# Mutating a nanobody against ribosomal silencing factor RsfS

The target is ribosomal silencing factor RsfS from Spirochaetaceae: MENVVINDVLTLAKEIEGLKGSNTLALNLMEHCSWTSYFIITTCSSNAHLKGVVNEIRGKIHSMGYSIKQNRKNTGDSNWVLLDCGDFIIHLMNDELREYYNLEELWKDSEVVYSSSSNVS

The starting binder is a nanobody, numbered sequentially like the target: EVQLQASGGGLVQPGGSLRLSCAASGIIGSIDMYSWYRQAPGKQREVVATIILDYITFYQDSVEGRFTISRDMAKNTVYLQMNSLKPEDTAVYFCNAAVSDDGFHRYWGQGTQVTVSS

The two are predicted to dock like this:
């Protein structure tokens, strides 16, 4: 059993909170998904904020030894950025899209391993 | 302008298989997420399976291991392969596409009836 991935997920969730991502949530998907183990979902206040957070955490992700798989949602100006790191996936959205796509409802039965709204001062 | 056409439903015995298809036309931008929903009589519509991009998949617990969602990028078509069907899978099945362009748009196909009974 490897606990390294969950520690990295928690570190990244806290980093995102430090960059002012809001309502940050990390879910354990191992009972619901065969190809990735965790989701991190966060809300950014603008496309510029989202782009800034993405730029900062890319460096952190690479320093942790993960590669980000290329996809059409991992670069550019977008209301939804998806960073696929293999063992976990990070979703960054504005509030409107987060409510609209409601990804956390899909995995509502998953274990919550991080939730910023309950633990932030 | 985006239109979804769902097909492949029918009557099948318990333990049987069906493959649902949903073809998308009129695409502007990219389809980021397809979902299959189902609605049994008197029940709320519920998500059954979702595919994000081309490979990130979700399955409702009751269908995991029996249903497989996939898509054909060239045909803009999403599939739901349903194996080991049970009477409780009886419902109208709907496809949904989430498209990212100048904003966000969600499109629904017409439902296709799946009935599992002996």
């Amino acid at each position: 059993m490897e606990n390294v991935v969950i520690n990295d997920v928690l570190t990244l969730a806290k980093e995102i909170e430090g960059l002012k991502g809001s309502n940050t949530l990390a879910l354990n998907l191992m009972e619901h998904c065969s190809w990735t183990s965790y989701f991190i979902i966060t809300t950014c206040s603008s496309n510029a904020h989202l782009k800034g957070v993405v730029n900062e955490i890319r460096g952190k992700i690479h320093s942790m030894g993960y590669s980000i798989k290329q996809n059409r949602k991992n670069t550019g100006d977008s209301n939804w950025v998806l960073l696929d790191c293999g063992d976990f996936i990070i979703h960054l959205m504005n509030d409107e899209l987060r409510e609209y796509y409601n990804l956390e409802e899909l995995w509502k039965d998953s274990e919550v391993v991080y939730s910023s709204s309950s633990n932030v001062s | 302008e985006v239109q979804l056409q769902a097909s492949g439903g029918g009557l099948v015995q318990p333990g049987g298989s069906l493959r649902l298809s949903c073809a998308a036309s009129g695409i502007i931008g990219s389809i980021d997420m397809y979902s299959w929903y189902r609605q049994a009589p008197g029940k709320q519509r519920e998500v059954v399976a979702t595919i994000i991009l081309d490979y990130i998949t979700f399955y409702q617990d009751s269908v995991e291991g029996r249903f497989t969602i996939s898509r054909d990028m060239a045909k803009n078509t999403v599939y739901l392969q349903m194996n080991s069907l049970k009477p409780e899978d009886t419902a109208v099945y709907f496809c949904n596409a989430a498209v990212s362009d100048d904003g966000f748009h969600r499109y629904w196909g017409q439902g296709t009836q799946v009935t599992v009974s002996s």

All structures and binding effects here are model predictions, and experiments might show something different.

## Candidate 1: F104L

The binder's F104, in CDR3, rests against E96, L97 and Y100 on a helical part of the target. Replacing it with leucine is predicted to be helpful, and this candidate becomes the current lead.

L104 touches the same residues. Nearby, the backbone hydrogen bond to the target's Y100 passes from the binder's R106 to its V99, and the binder's A98 also comes to rest on Y100. A smaller, nonaromatic side chain may let the loop settle more comfortably against the helix.

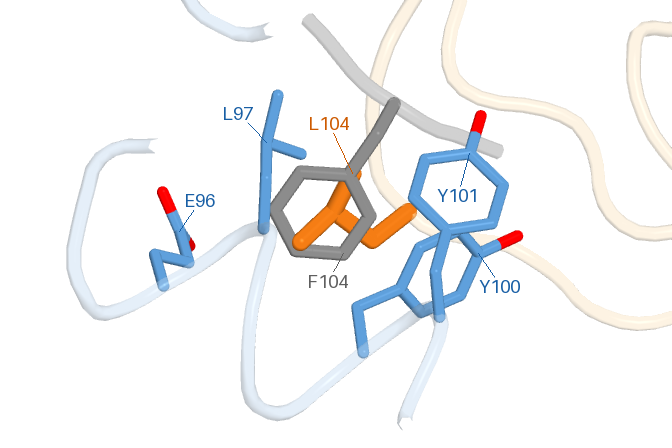
F104L beside target residues E96, L97, Y100 and Y101, with the old side chain in gray, the new one in orange and the target's residues in blue. The close-ups each come from a single predicted structure, whose polar contacts are dashed; some don't hold up in repeat predictions, and the text doesn't count them.

## Candidate 2: L104I

The new L104, lying against the target's E96, L97 and Y100, is exchanged for its isomer isoleucine. Predicted affinity falls sharply, and the lead is unchanged.

The model cannot place this variant reliably on the target, so there are no contacts to explain the result. Isoleucine branches closer to the backbone than leucine does, but whether that matters here is uncertain.

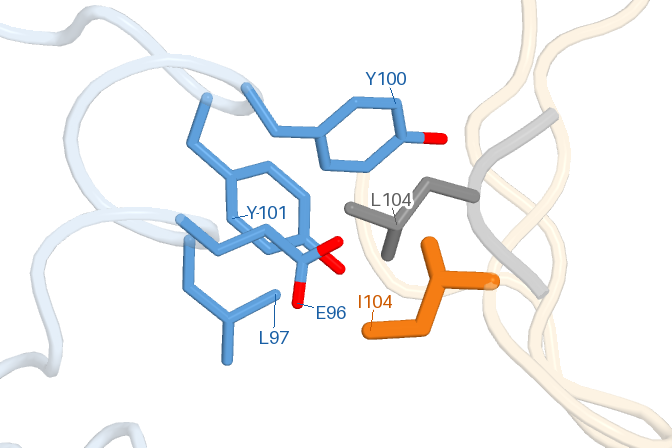
L104I laid onto the earlier design's pose, near target residues E96, L97, Y100 and Y101.

## Candidate 3: Y55P/L104Y

In CDR2, Y55 forms a hydrogen bond with D84 on a target strand, while L104 in CDR3 meets the target's E96, L97 and Y100. With proline and tyrosine in their places, the nanobody is predicted to bind much worse.

No dependable binding geometry emerges. Proline cannot make the bond to D84 and restricts the backbone, while tyrosine brings a ring back to position 104. Either could contribute.

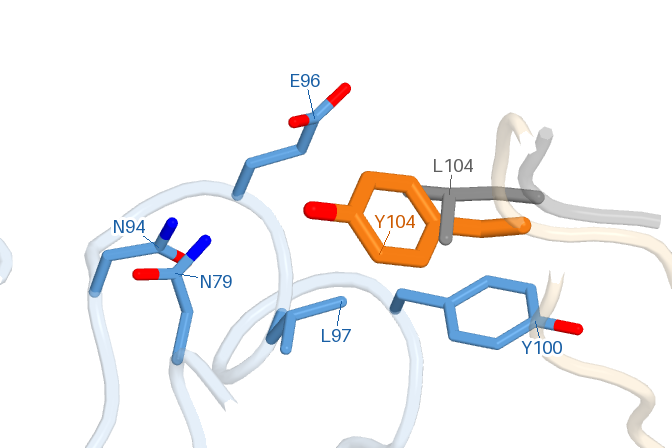
L104Y laid onto the earlier design's pose, near target residues N79, N94, E96, L97 and Y100.

## Candidate 4: I56W/L104F

The CDR2 residue I56 sits in a hydrophobic patch formed by the target's W35, L82 and I89. It becomes tryptophan, and L104, beside the target's E96, L97 and Y100, reverts to phenylalanine. The pair is predicted to be very harmful.

The complex again has no trustworthy pose. Because the starting design forms an interface with F104, suspicion falls mainly on W56, whose indole may be too large for the patch.

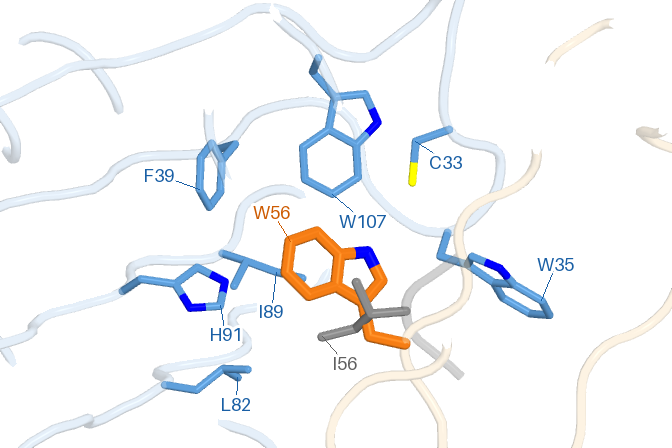
I56W among target residues C33, W35, F39, L82, I89, H91 and W107.

## Candidate 5: I56Y

Here I56 alone is changed, putting tyrosine against the target's W35, L82 and I89. Predicted affinity is far lower than that of the current lead.

The model finds no convincing placement, and this time a single mutation is responsible. Together with candidate 4, this suggests that the patch suits a compact aliphatic side chain better than a broad ring.

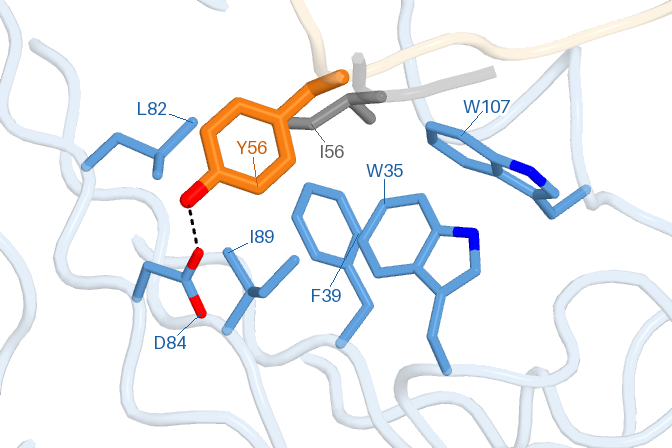
I56Y among target residues W35, F39, L82, D84, I89 and W107.

## Candidate 6: M33W/I52W

M33 in CDR1 touches the target's Y101, and I52 in CDR2 touches its W80. Turning both into tryptophan is predicted to destabilize the complex severely.

The binding mode is left undefined. Crowding is a plausible cause, since both positions already lie against aromatic target residues, but the effects of the two mutations cannot be separated.

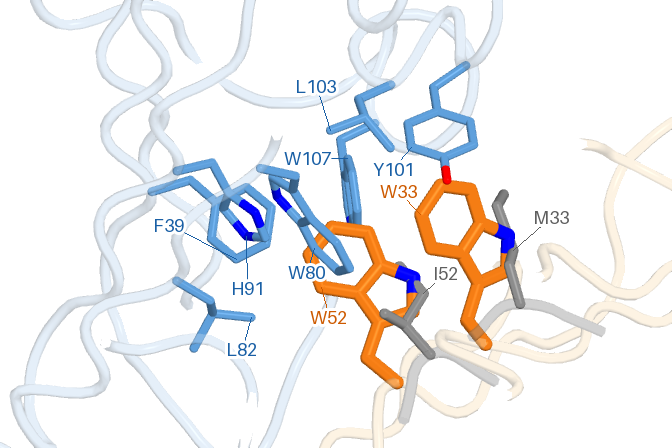
M33W and I52W with target residues F39, W80, L82, H91, Y101, L103 and W107.

## Candidate 7: I31T

The CDR1 residue I31 only grazes R72 in a target loop. Threonine in its place is predicted to be harmless but no improvement, so the current lead stays.

T31 makes a hydrogen bond to R72 through its backbone. Such a bond needs no particular side chain, which may be why a change from nonpolar to polar matters so little.

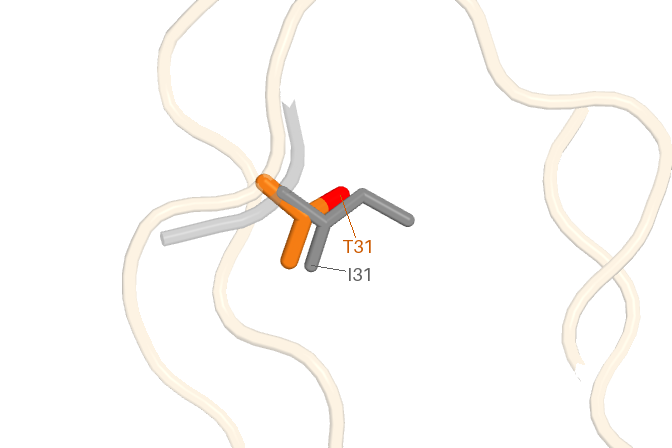
I31T, with no target residue close enough to be drawn.

## Candidate 8: S30N/A98S

S30 in CDR1 makes only glancing contact with the target's R72, and A98 in CDR3 lies against its Y100 and Y101. With asparagine and serine substituted, predicted affinity falls.

N30 now rests on R72, and S98 keeps both tyrosine contacts, so these interactions do not account for the loss. A hydroxyl at position 98 might be costly to bury against the rings, though neither mutation is tested alone.

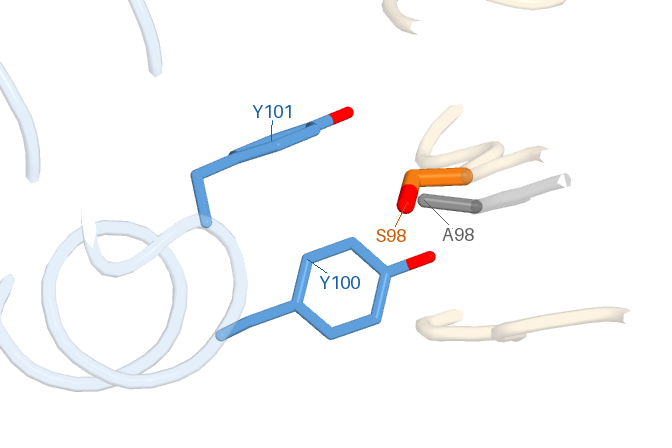
A98S beside target residues Y100 and Y101.

## Candidate 9: F58L/A98K

F58 in CDR2 leans on the target's L106 and W107, while A98 meets its Y100 and Y101. The combination of leucine and lysine is predicted to stabilize the complex, and it becomes the current lead.

L58 keeps W107, leaves L106 and reaches the target's H32, C33 and F39. K98 stays on the tyrosines, where its long chain and positive charge could both suit the aromatic faces. The binder's M33 gains the target's L103, while its D32 trades salt bridges with the target's R72 and K73 for contacts with T75 and G76. Better packing may explain the gain, but the credit belongs to the pair.

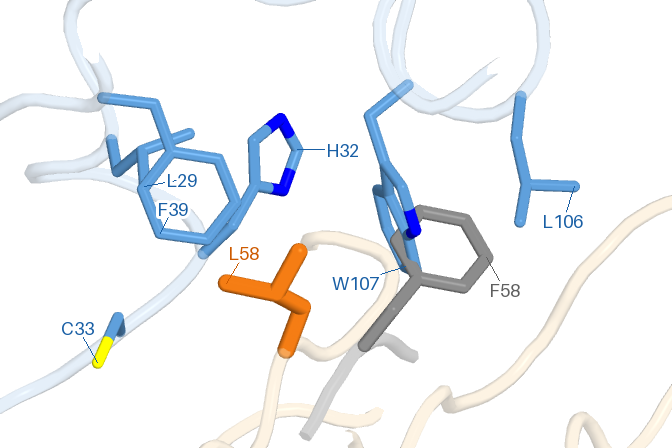
F58L among target residues L29, H32, C33, F39, L106 and W107.

## Candidate 10: S30M/D54E

S30 now just brushes the target's G76, and D54 in CDR2 has no lasting contact with the target. When they become methionine and glutamate, predicted affinity rises, making this candidate the current lead.

Both new side chains lie against the target's R72, and E54 forms a salt bridge with it. The binder's D32 leaves T75 and G76, recovers its salt bridges to R72 and K73, and touches the target's W80. Glutamate's extra methylene probably brings its charge within reach, while methionine may cover the nonpolar stem of the arginine. Their separate contributions are unknown.

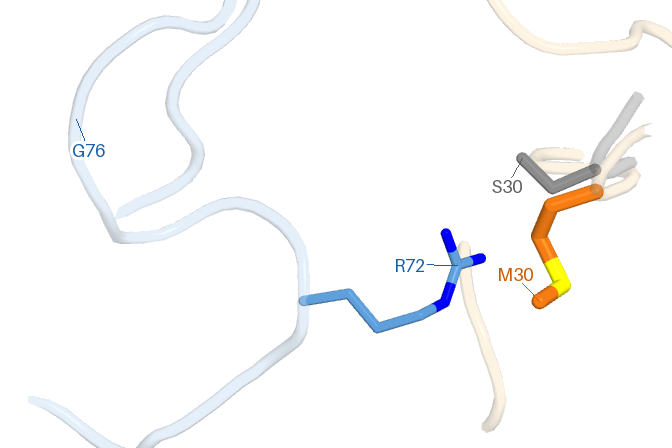
S30M near target residues R72 and G76.

## Candidate 11: L104Y

In the current lead, L104 touches the target's E96 and Y100. Tyrosine, now introduced on its own, is predicted to be harmful.

Y104 adds contact with L97, but CDR1 shifts: the binder's M30 leaves the target's R72, and its D32 loses the salt bridges to R72 and K73. As in candidate 1, leucine does better than a ring, perhaps because extra bulk here changes how the whole nanobody sits.

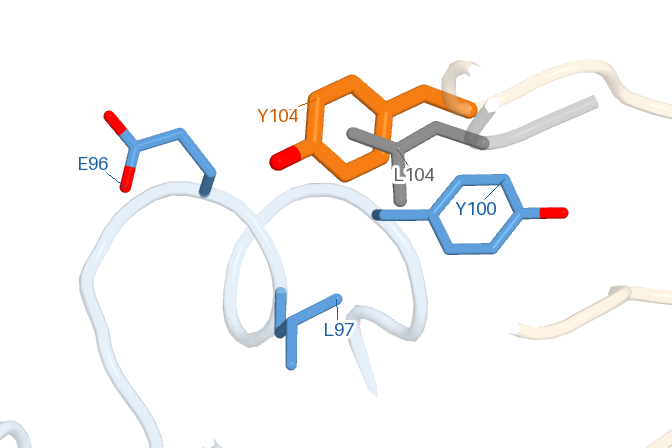
L104Y beside target residues E96, L97 and Y100.

## Candidate 12: L53F/I56M

Within CDR2, L53 meets the target's N71, K73 and L82, and I56 nestles among its W35, F39, L82 and I89. The variant with phenylalanine and methionine is predicted to bind far worse.

F53 lies against R72, K73, W80 and L82, while M56 keeps W35 and L82 but loses F39 and I89. The binder's I52 also loses F39, and its E54 no longer packs against R72. A ring at 53 may displace the loop, or methionine may fill the patch less well than branched isoleucine.

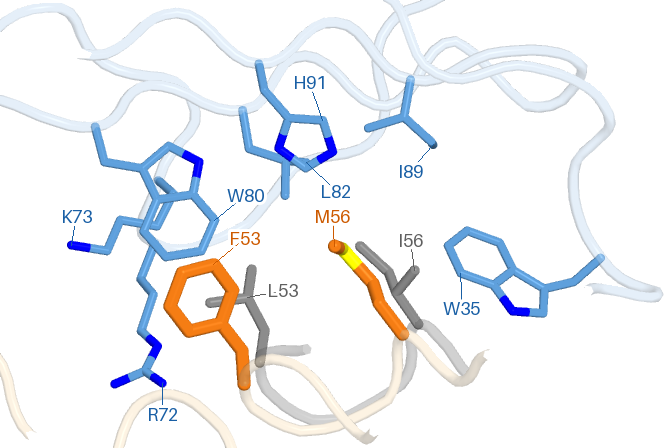
L53F and I56M with target residues W35, R72, K73, W80, L82, I89 and H91.

## Candidate 13: Y55F

The binder's Y55 lies against the target's W35 and D84 and hydrogen-bonds to the latter. Phenylalanine removes only the hydroxyl. Predicted affinity is lower, and the mutation is not kept.

F55 retains W35 and touches the target's N71, but the interaction with D84 is gone, as is the packing of the binder's E54 against R72. The hydroxyl probably helps anchor this part of CDR2.

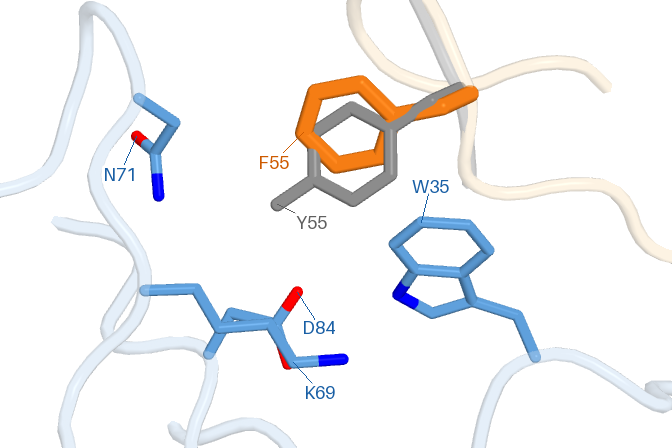
Y55F near target residues W35, K69, N71 and D84.

## Candidate 14: T57N/L104I

T57 in CDR2 skims the target's H32, C33 and W35, while L104 rests on its E96 and Y100. Asparagine and isoleucine together leave predicted affinity about the same, and the current lead is retained.

N57 hydrogen-bonds to W35, and the backbone of I104 to Y100. Other contacts disappear, including the hydrogen bond from the binder's T50 to the target's W107, so gains and losses may cancel. The contrast with candidate 2 suggests that the effect of L104I depends on the surrounding sequence.

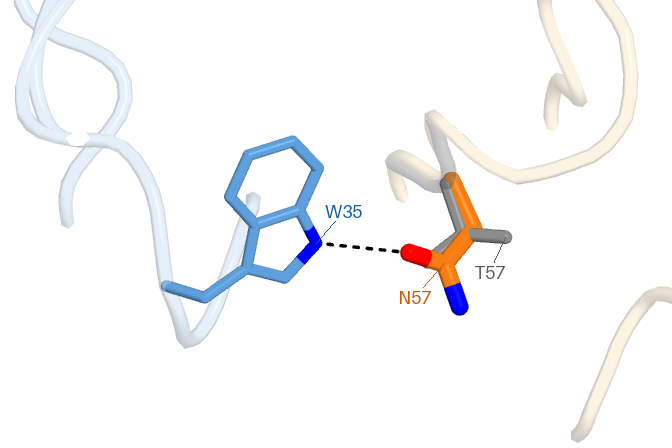
T57N beside target residue W35.

## Candidate 15: L53Y

L53, which touches the target's N71, K73 and L82, is replaced by tyrosine. This is predicted to destabilize the complex greatly.

Y53 lies along N71, R72 and K73 and hydrogen-bonds to the backbone of R72, but it loses L82. The binder's D32 also loses packing against the target's W80, and its E54 against R72. As with F53, a ring seems to disturb its neighbors, and the new hydrogen bond apparently cannot compensate.

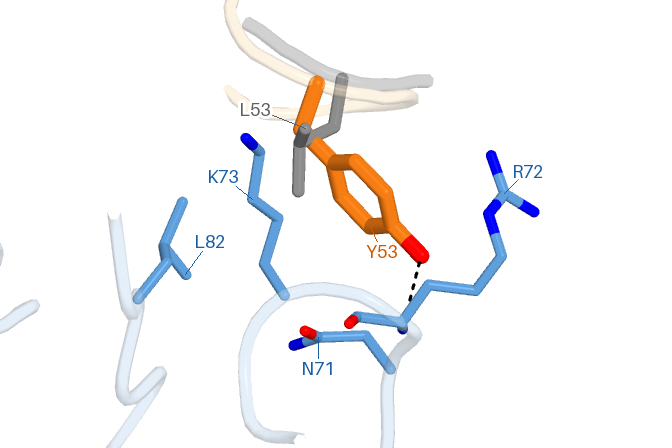
L53Y among target residues N71, R72, K73 and L82.

## Candidate 16: K98R

The binder's K98 lies against the target's Y100 and Y101, and arginine preserves its charge. The variant is predicted to bind worse than the current lead.

R98 keeps both tyrosines, but CDR1 shifts as in candidate 11, with the binder's M30 leaving the target's R72 and its D32 losing the salt bridges. The broader guanidinium group may alter the nanobody's seating, although the local contacts do not show how.

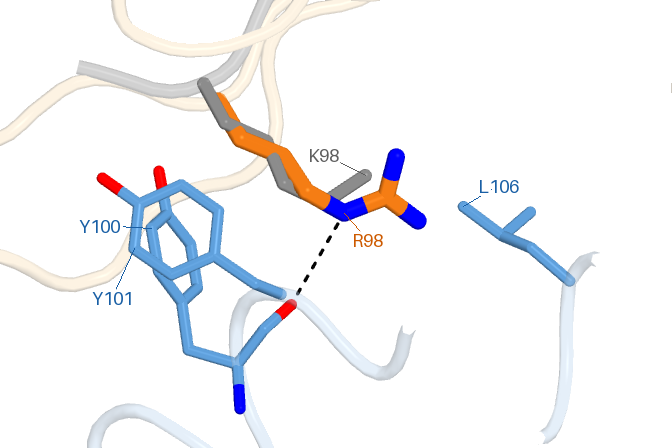
K98R near target residues Y100, Y101 and L106.

## The final design

Candidate 10 is the best overall. It carries S30M, D54E, F58L, A98K and F104L, has a confidently modelled interface, and is predicted to bind far better than the starting nanobody.

Its sequence is: EVQLQASGGGLVQPGGSLRLSCAASGIIGMIDMYSWYRQAPGKQREVVATIILEYITLYQDSVEGRFTISRDMAKNTVYLQMNSLKPEDTAVYFCNAKVSDDGLHRYWGQGTQVTVSS

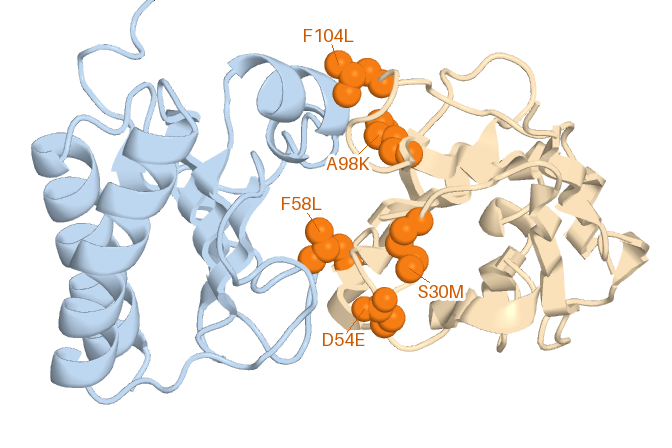
The whole final complex, with the target in pale blue, the binder in pale orange and the side chains that differ from the start as orange spheres.

## What RsfS wants from a binder

On the target's hydrophobic surface around W35, F39, W80, L82, I89 and W107, the predictions favor medium-sized aliphatic side chains: the binder's I52, L53, I56 and L58. At its edge, they favor a tyrosine at binder position 55, whose hydroxyl reaches the target's D84.

The target's basic loop, with R72 and K73, is best matched in these models by the acidic D32 and E54, with M30 alongside. Against the helical region bearing Y100 and Y101, the favored binder residues are leucine at 104 and lysine at 98. M30, E54, L58 and K98 all arrive in paired mutations, so their individual value is less certain.

Above all, the predictions argue against added bulk: aromatic rings at binder positions 53, 56 and 104, tryptophans at 33 and 52 together, and arginine at 98. They favor preserving the fit of the whole interface over adding a local contact at the expense of others.